# A minibinder against a VRR-NUC domain-containing protein

The target was a VRR-NUC domain-containing protein from a Spirochaetales bacterium: MEQKQRNLFQSSSNSASSDNPSGFNPMRWDCEKRGCFNIKRRPKIEEFAGCFPGQISFGDVDGIVEINGKGLMLEWKTSNGKLPMGQRIMYERLSKSGLMTIIVIVGNAETMECSEFAFFHLGRFHGFKKGDLSKIKEVIKAWVKKTKPG

The starting binder had 92 residues: SEPREALRAARRSPRFRRRFIEQAGDDGQAQFDALFALVDSDDADDDDLLFIAGILAVYGDDVFDELIDVLRESGFDEVAQAFIDFVDDVRS

Co-folded model of the target and the binder:
């Protein structure tokens, strides 16, 4: 397990395997030539699927931080039109206690141009609203202020 | 709490609600209802209510200014100033 990632939960929601019928995976190509020489060090989380009932398995997380026992989870989307109902229910449940907040950002991950965001807090979905990177940073900073200890 | 009562007053203001929905767009009523449901939640504390004020400022300066005007008109001058101070701190 790489020491560099203990505070950043690195995940790719870029389901690269889903967009190539020939089985070619560009993420594995890039990892092989640059940072992905460690493909043998990346865990195959599908090995844990049998530990869960039904079709439940580990999901990906685009980012997560923790401050004073409270978490902010990032879900990155390239399109604002689809937040699958299962994902919405999961984020509502994860946020219900107030210990986890989820921010959903719609944008281009390569350029960081953002167009919309939404969030989940205290079990409620607060629909997509227009917002650029600067506005999204304001939301994150406001979240940070509410994490301070009593 | 006084911040909770202040936000309830804003929720009841037709002028504020209209301004919010104009800025929020197609799902504006649903977004208003979801955000202000936090105000009534027993699990929300005063820091969550400050967070709501910060989110309202992100919707737009016009929305936040209308919030402040309604709070002052409703007798919540100290809460209005606390929300202004919070948003200024976030933006500093």
């Amino acid at each position: 397990m790489e020491q560099k990632q203990r505070n950043l939960f690195q995940s790719s929601s870029n389901s690269a395997s889903s967009d190539n019928p020939s089985g070619f995976n560009p993420m594995r190509w890039d990892c092989e030539k640059r940072g992905c020489f460690n493909i043998k060090r990346r865990p195959k989380i599908e090995e844990f699927a049998g530990c869960f009932p039904g079709q439940i398995s580990f999901g990906d997380v685009d980012g997560i931080v923790e401050i004073n026992g409270k978490g902010l989870m990032l879900e990155w989307k390239t399109s604002n039109g689809k937040l699958p109902m299962g994902q919405r229910i999961m984020y509502e449940r994860l946020s219900k206690s107030g210990l986890m907040t989820i921010i959903v950002i719609v944008g281009n991950a390569e350029t960081m141009e953002c167009s919309e965001f939404a969030f989940f807090h205290l079990g409620r979905f607060h629909g997509f609203k227009k917002g650029d990177l600067s506005k999204i940073k304001e939301v994150i900073k406001a979240w940070v202020k509410k994490t301070k200890p009593g | 709490s006084e911040p909770r009562e202040a936000l309830r007053a804003a929720r009841r203001s037709p002028r504020f609600r209209r301004r919010f929905i104009e800025q929020a767009g197609d799902d504006g009523q649903a977004q208003f209802d979801a955000l202000f449901a936090l105000v009534d939640s027993d699990d929300a504390d005063d820091d969550d209510l400050l967070f709501i004020a910060g989110i309202l400022a992100v919707y737009g300066d016009d929305v936040f200014d209308e919030l402040i005007d309604v709070l002052r008109e409703s007798g919540f001058d100290e809460v209005a100033q606390a929300f202004i101070d919070f948003v200024d701190d976030v933006r500093s």

The site combined a target helix bearing Glu138, Val139, Ala142, Trp143, Lys145 and Lys146, a strand bearing Phe117 and Phe119, and loop residues from His121 to Lys129. Binder helix 4 laid Phe51, Ile55 and Val58 across the hydrophobic middle, while binder helix 3 met the loop and helix 6 met the target helix. All structures and effects described here were computed rather than measured, and remain unverified predictions.

## Helix 4 and its surroundings

Relative to the starting design, leucine 49 to methionine with serine 74 to asparagine was predicted to bind better. Neither binder position, in helices 4 and 5 respectively, had a steady target contact before or after, so the contacts did not explain the gain. This variant became the running best.

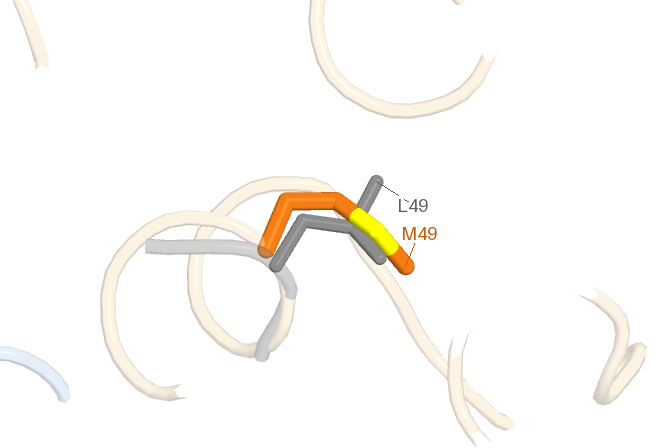
Leucine 49 to methionine, with the old side chain gray and the new one orange; target residues, blue in other close-ups, were too distant to draw. Each close-up shows one of several predicted models, with close polar atoms joined by dashes; some don't hold up in repeat predictions, and the text doesn't count them.

The predicted effect of aspartate 43 to isoleucine with aspartate 48 to tryptophan was strongly detrimental. Binder Asp48 had made a hydrogen bond to target His121 and a salt bridge to Lys146, while Asp43, in a binder loop, had only grazed the target. The variant could not be placed reliably and was dropped. Trading a small, paired charge for a bulky ring was a plausible cause, though the substitutions were not tested separately.

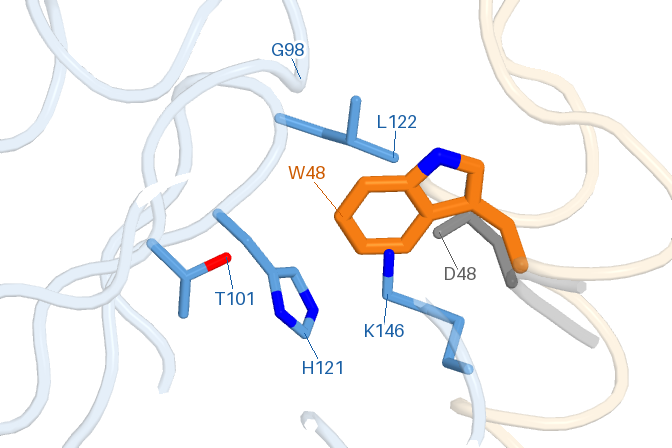
Aspartate 48 to tryptophan, with target residues including His121, Leu122 and Lys146.

With tyrosine 59 to phenylalanine, modelled binding diminished. Either ring on binder helix 4 lay against target Lys129, while elsewhere binder Phe51 lost target His121 and binder Ala34 gained His126. Only a hydroxyl had been removed, which suggested that a polar tip suited this edge of the site. Tyrosine stayed.

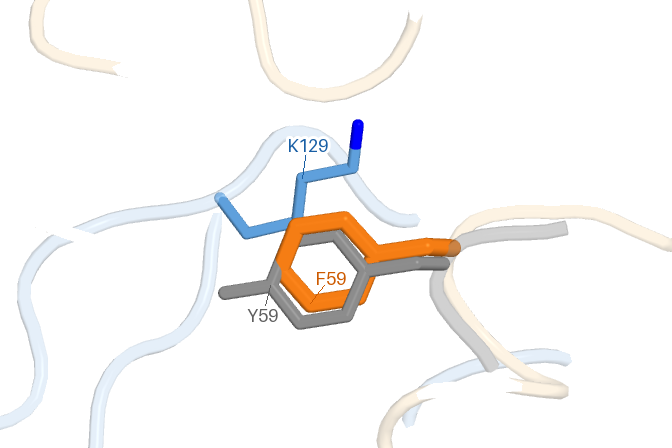
Tyrosine 59 to phenylalanine, beside target Lys129.

## The target loop and the hydrophobic middle

Changing leucine 38 to methionine raised predicted affinity. Both side chains reached from binder helix 3 to target His121, Leu122 and His126, but binder Gln31 now also met target Gly127, and binder Asp48 met Leu122. The flexible, unbranched methionine may have let the surfaces settle together more closely. It joined the running best.

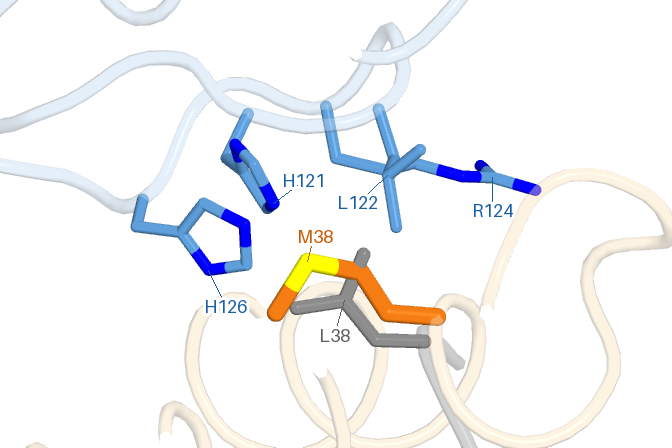
Leucine 38 to methionine, among target His121, Leu122, Arg124 and His126.

Relative to the running best, phenylalanine 51 to tyrosine was expected to bind far worse. Binder Phe51 had nestled among target Phe119, His121, Ala142, Trp143 and Lys146. Tyrosine lost Phe119, and other contacts slipped, including binder Val58 with target Glu138 and binder Phe86 with Lys146. Burying a hydroxyl without a partner is costly, and here it may have displaced the ring. Phenylalanine was retained.

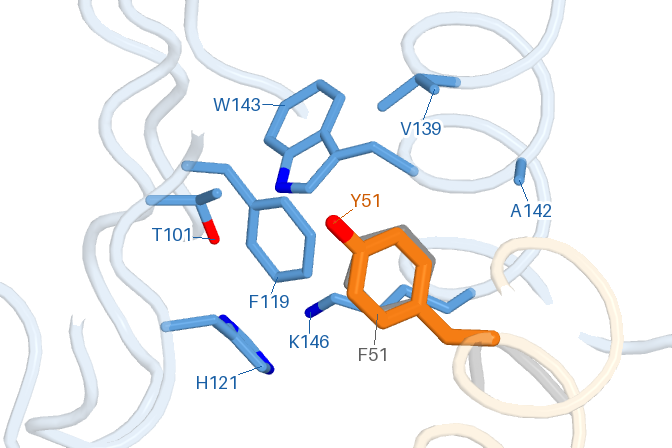
Phenylalanine 51 to tyrosine, with target residues including Phe119, His121, Ala142 and Trp143.

The computed effect of alanine 34 to valine with valine 90 to glycine was strongly detrimental. On binder helix 3, Val34 pressed against target Arg124 and His126, which alanine had only brushed. On helix 6, Gly90 gave up most of valine's contact with target Lys141, Ala142 and Lys145. Glycine removes hydrophobic surface and tends to loosen helices, but crowding at position 34 could also have contributed. Neither substitution was kept.

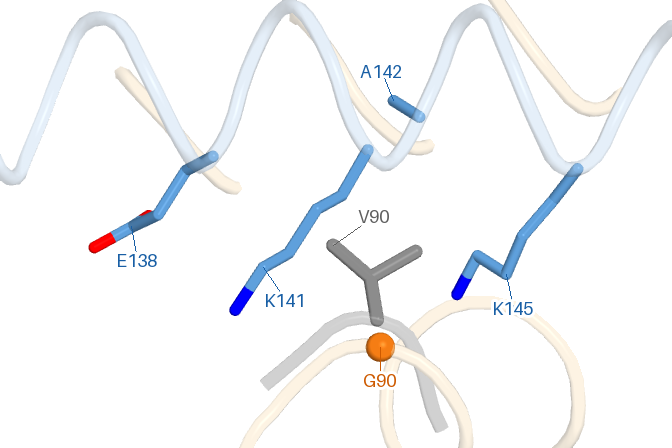
Valine 90 to glycine, facing target Glu138, Lys141, Ala142 and Lys145.

With isoleucine 55 to tryptophan, predicted binding diminished sharply. Binder Ile55 had rested on target Phe119 and Val139, whereas the variant had no dependable bound arrangement. Tryptophan was probably too large for this central space, despite being hydrophobic. Isoleucine remained.

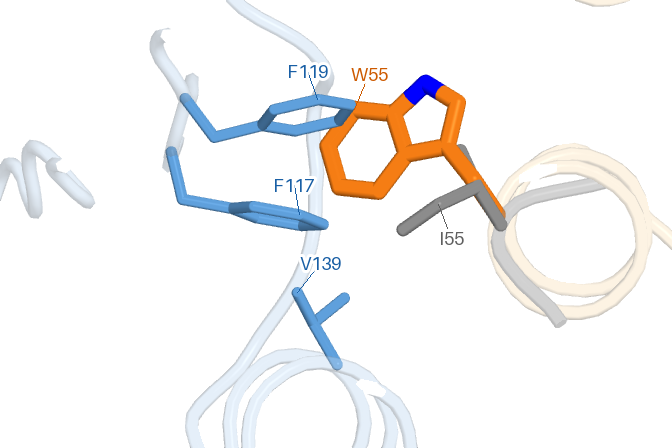
Isoleucine 55 to tryptophan, near target Phe117, Phe119 and Val139.

## Along the target helix and back to the loop

Changing phenylalanine 86 to leucine and arginine 91 to alanine greatly lowered predicted affinity. On binder helix 6, Leu86 still touched target Lys145 but lost the ring's contacts with Ala142 and Lys146. Ala91 could not replace arginine's salt bridge to target Glu138. Lost packing, lost charge pairing or both could have been responsible, and the pair was discarded.

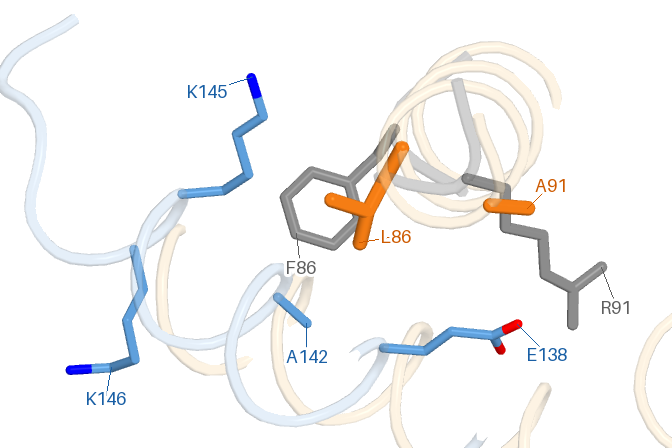
Phenylalanine 86 to leucine and arginine 91 to alanine, opposite target Glu138, Ala142, Lys145 and Lys146.

Relative to the running best, phenylalanine 51 to valine was predicted to bind far worse. The binder's ring had bridged the target strand and helix, and without it no convincing complex emerged. Valine was probably too short to fill the pocket. Together with the tyrosine variant, this suggested a need for both bulk and a nonpolar tip, and Phe51 stayed.

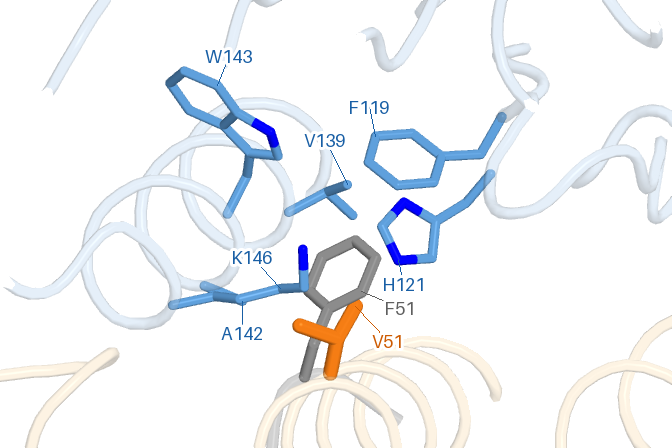
Phenylalanine 51 to valine, with target residues including Phe119, Val139, Ala142 and Trp143.

The modelled effect of alanine 34 to methionine was detrimental. Binder Ala34 had skimmed target Arg124, Phe125 and His126. Methionine made fuller contact with Arg124 and His126, while binder Gln31 lost target Gly127. More contact was evidently no guarantee of a better fit, perhaps because the longer side chain crowded the loop. Alanine was kept.

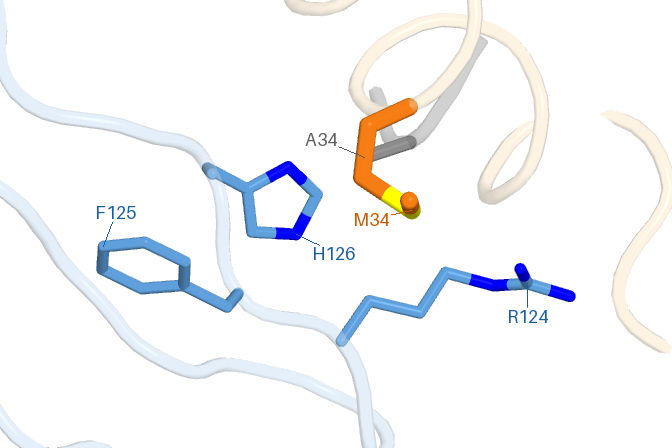
Alanine 34 to methionine, beside target Arg124, Phe125 and His126.

With aspartate 89 to proline, computed binding diminished greatly. The salt bridge from binder Asp89 to target Lys145 gave way to a glancing contact. Binder Arg91 also lost its bridge to Glu138, although the backbone of binder Phe86 gained a hydrogen bond to Lys145. Proline lacks the amide hydrogen that helices rely on, so it probably distorted helix 6 as well as removing a charge. The variant was set aside.

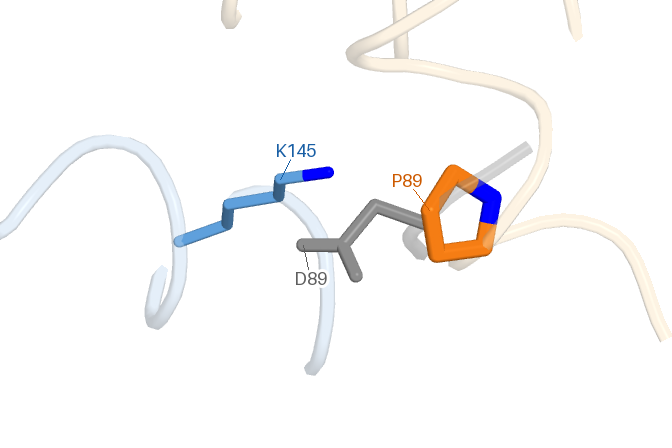
Aspartate 89 to proline, next to target Lys145.

## The rim of the site

Changing aspartate 47 to serine raised predicted affinity. Both residues on binder helix 4 touched target Lys146, but Asp47, unlike its neighbor Asp48, had no salt bridge to lose. The contacts did not explain the improvement. Binder Gln31 again lost target Gly127, so that contact was a poor guide to outcome. Ser47 entered the running best.

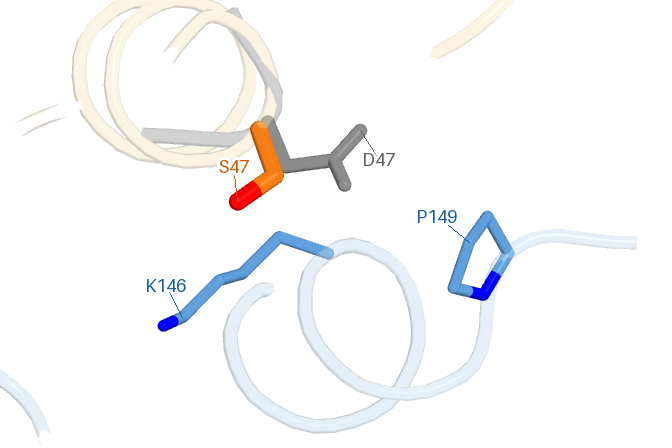
Aspartate 47 to serine, near target Lys146 and Pro149.

Relative to the running best, leucine 35 to phenylalanine with arginine 91 to glycine was expected to bind far worse. Position 35 on binder helix 3 touched target Phe119 and His126 only lightly in either form, while Gly91 lost the salt bridge to target Glu138. Binder Gln31 also moved its hydrogen bond from the target's Phe128 backbone to Lys129. The missing arginine was again a suspect, but was never tested alone. Both substitutions were dropped.

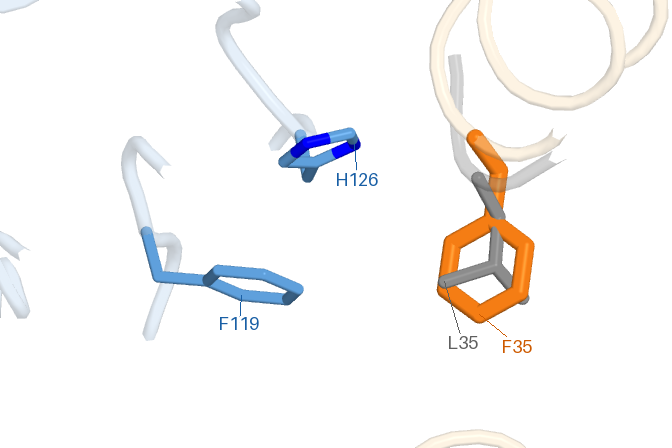
Leucine 35 to phenylalanine, beside target Phe119 and His126.

The predicted effect of glycine 54 to histidine with leucine 56 to phenylalanine was favorable. On binder helix 4, Gly54 had made no lasting target contact, whereas His54 lay against target Glu138 and Ala142 and hydrogen-bonded to the glutamate. Position 56 stayed out of the interface. Binder Met38 also gained target Phe119 and Arg124, and binder Ser41 reached Leu122. Histidine offered the more direct explanation, though Phe56 might have adjusted the binder's own packing. Both were carried forward.

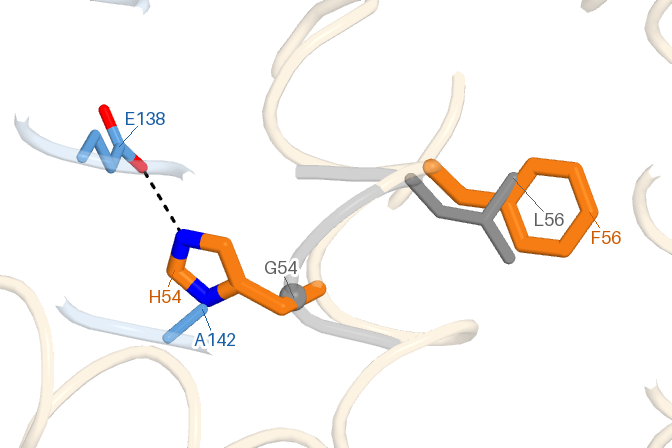
Glycine 54 to histidine and leucine 56 to phenylalanine, with target Glu138 and Ala142.

Changing alanine 44 to valine and aspartate 48 to serine greatly lowered modelled affinity. In the binder loop, Val44 made less contact with target Leu122 than alanine had. Binder Ser48 lost the hydrogen bond to target His121, the salt bridge to Lys146 and the contact with Leu122. Large and small replacements for Asp48 had now both fared poorly, which pointed to its carboxylate, although each came with another substitution. The running best stood.

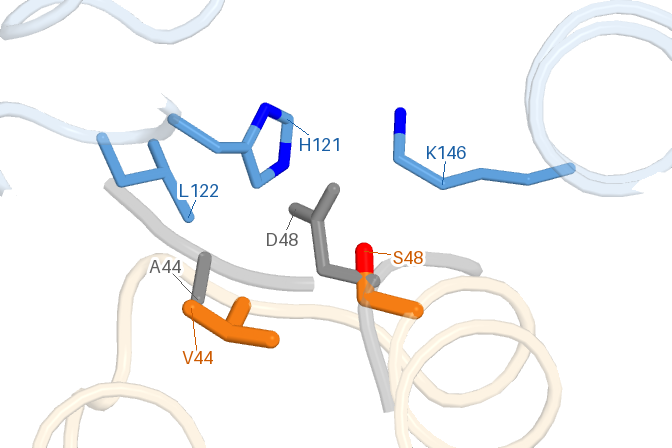
Aspartate 48 to serine and alanine 44 to valine, near target His121, Leu122 and Lys146.

## The whole interface

The best design overall carried Met38, Ser47, Met49, His54, Phe56 and Asn74, and was predicted to bind far better than the start, with a confidently modelled interface: SEPREALRAARRSPRFRRRFIEQAGDDGQAQFDALFAMVDSDDADDSDMLFIAHIFAVYGDDVFDELIDVLRENGFDEVAQAFIDFVDDVRS

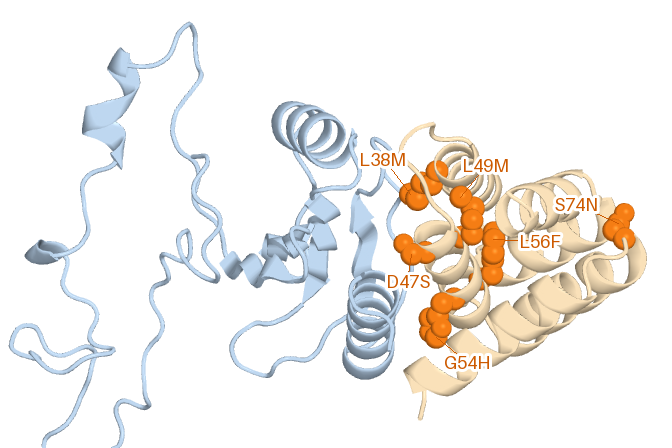
The final complex, with the target pale blue, the binder pale orange and the substituted side chains as orange spheres.

The predictions favored a closely fitted hydrophobic center: an aromatic ring without a hydroxyl at binder position 51, and moderately sized Ile55 and Val58 over target Phe117, Phe119 and Val139. Against the target loop, they preferred flexible Met38, small Ala34 and hydroxyl-bearing Tyr59.

Around that center, they favored matched polar partners, with binder Asp48 meeting target His121 and Lys146, binder Asp89 meeting Lys145, and binder His54 and Arg91 meeting Glu138. Binder Phe86 and Val90 supplied nonpolar cover for the target helix. Most evidence for these outer positions came from paired substitutions and was therefore less certain.

The predictions argued against shrinking or hydroxylating Phe51, putting much larger side chains at positions 34 and 55, removing salt-bridging charges, and introducing proline or glycine into the contacting end of binder helix 6.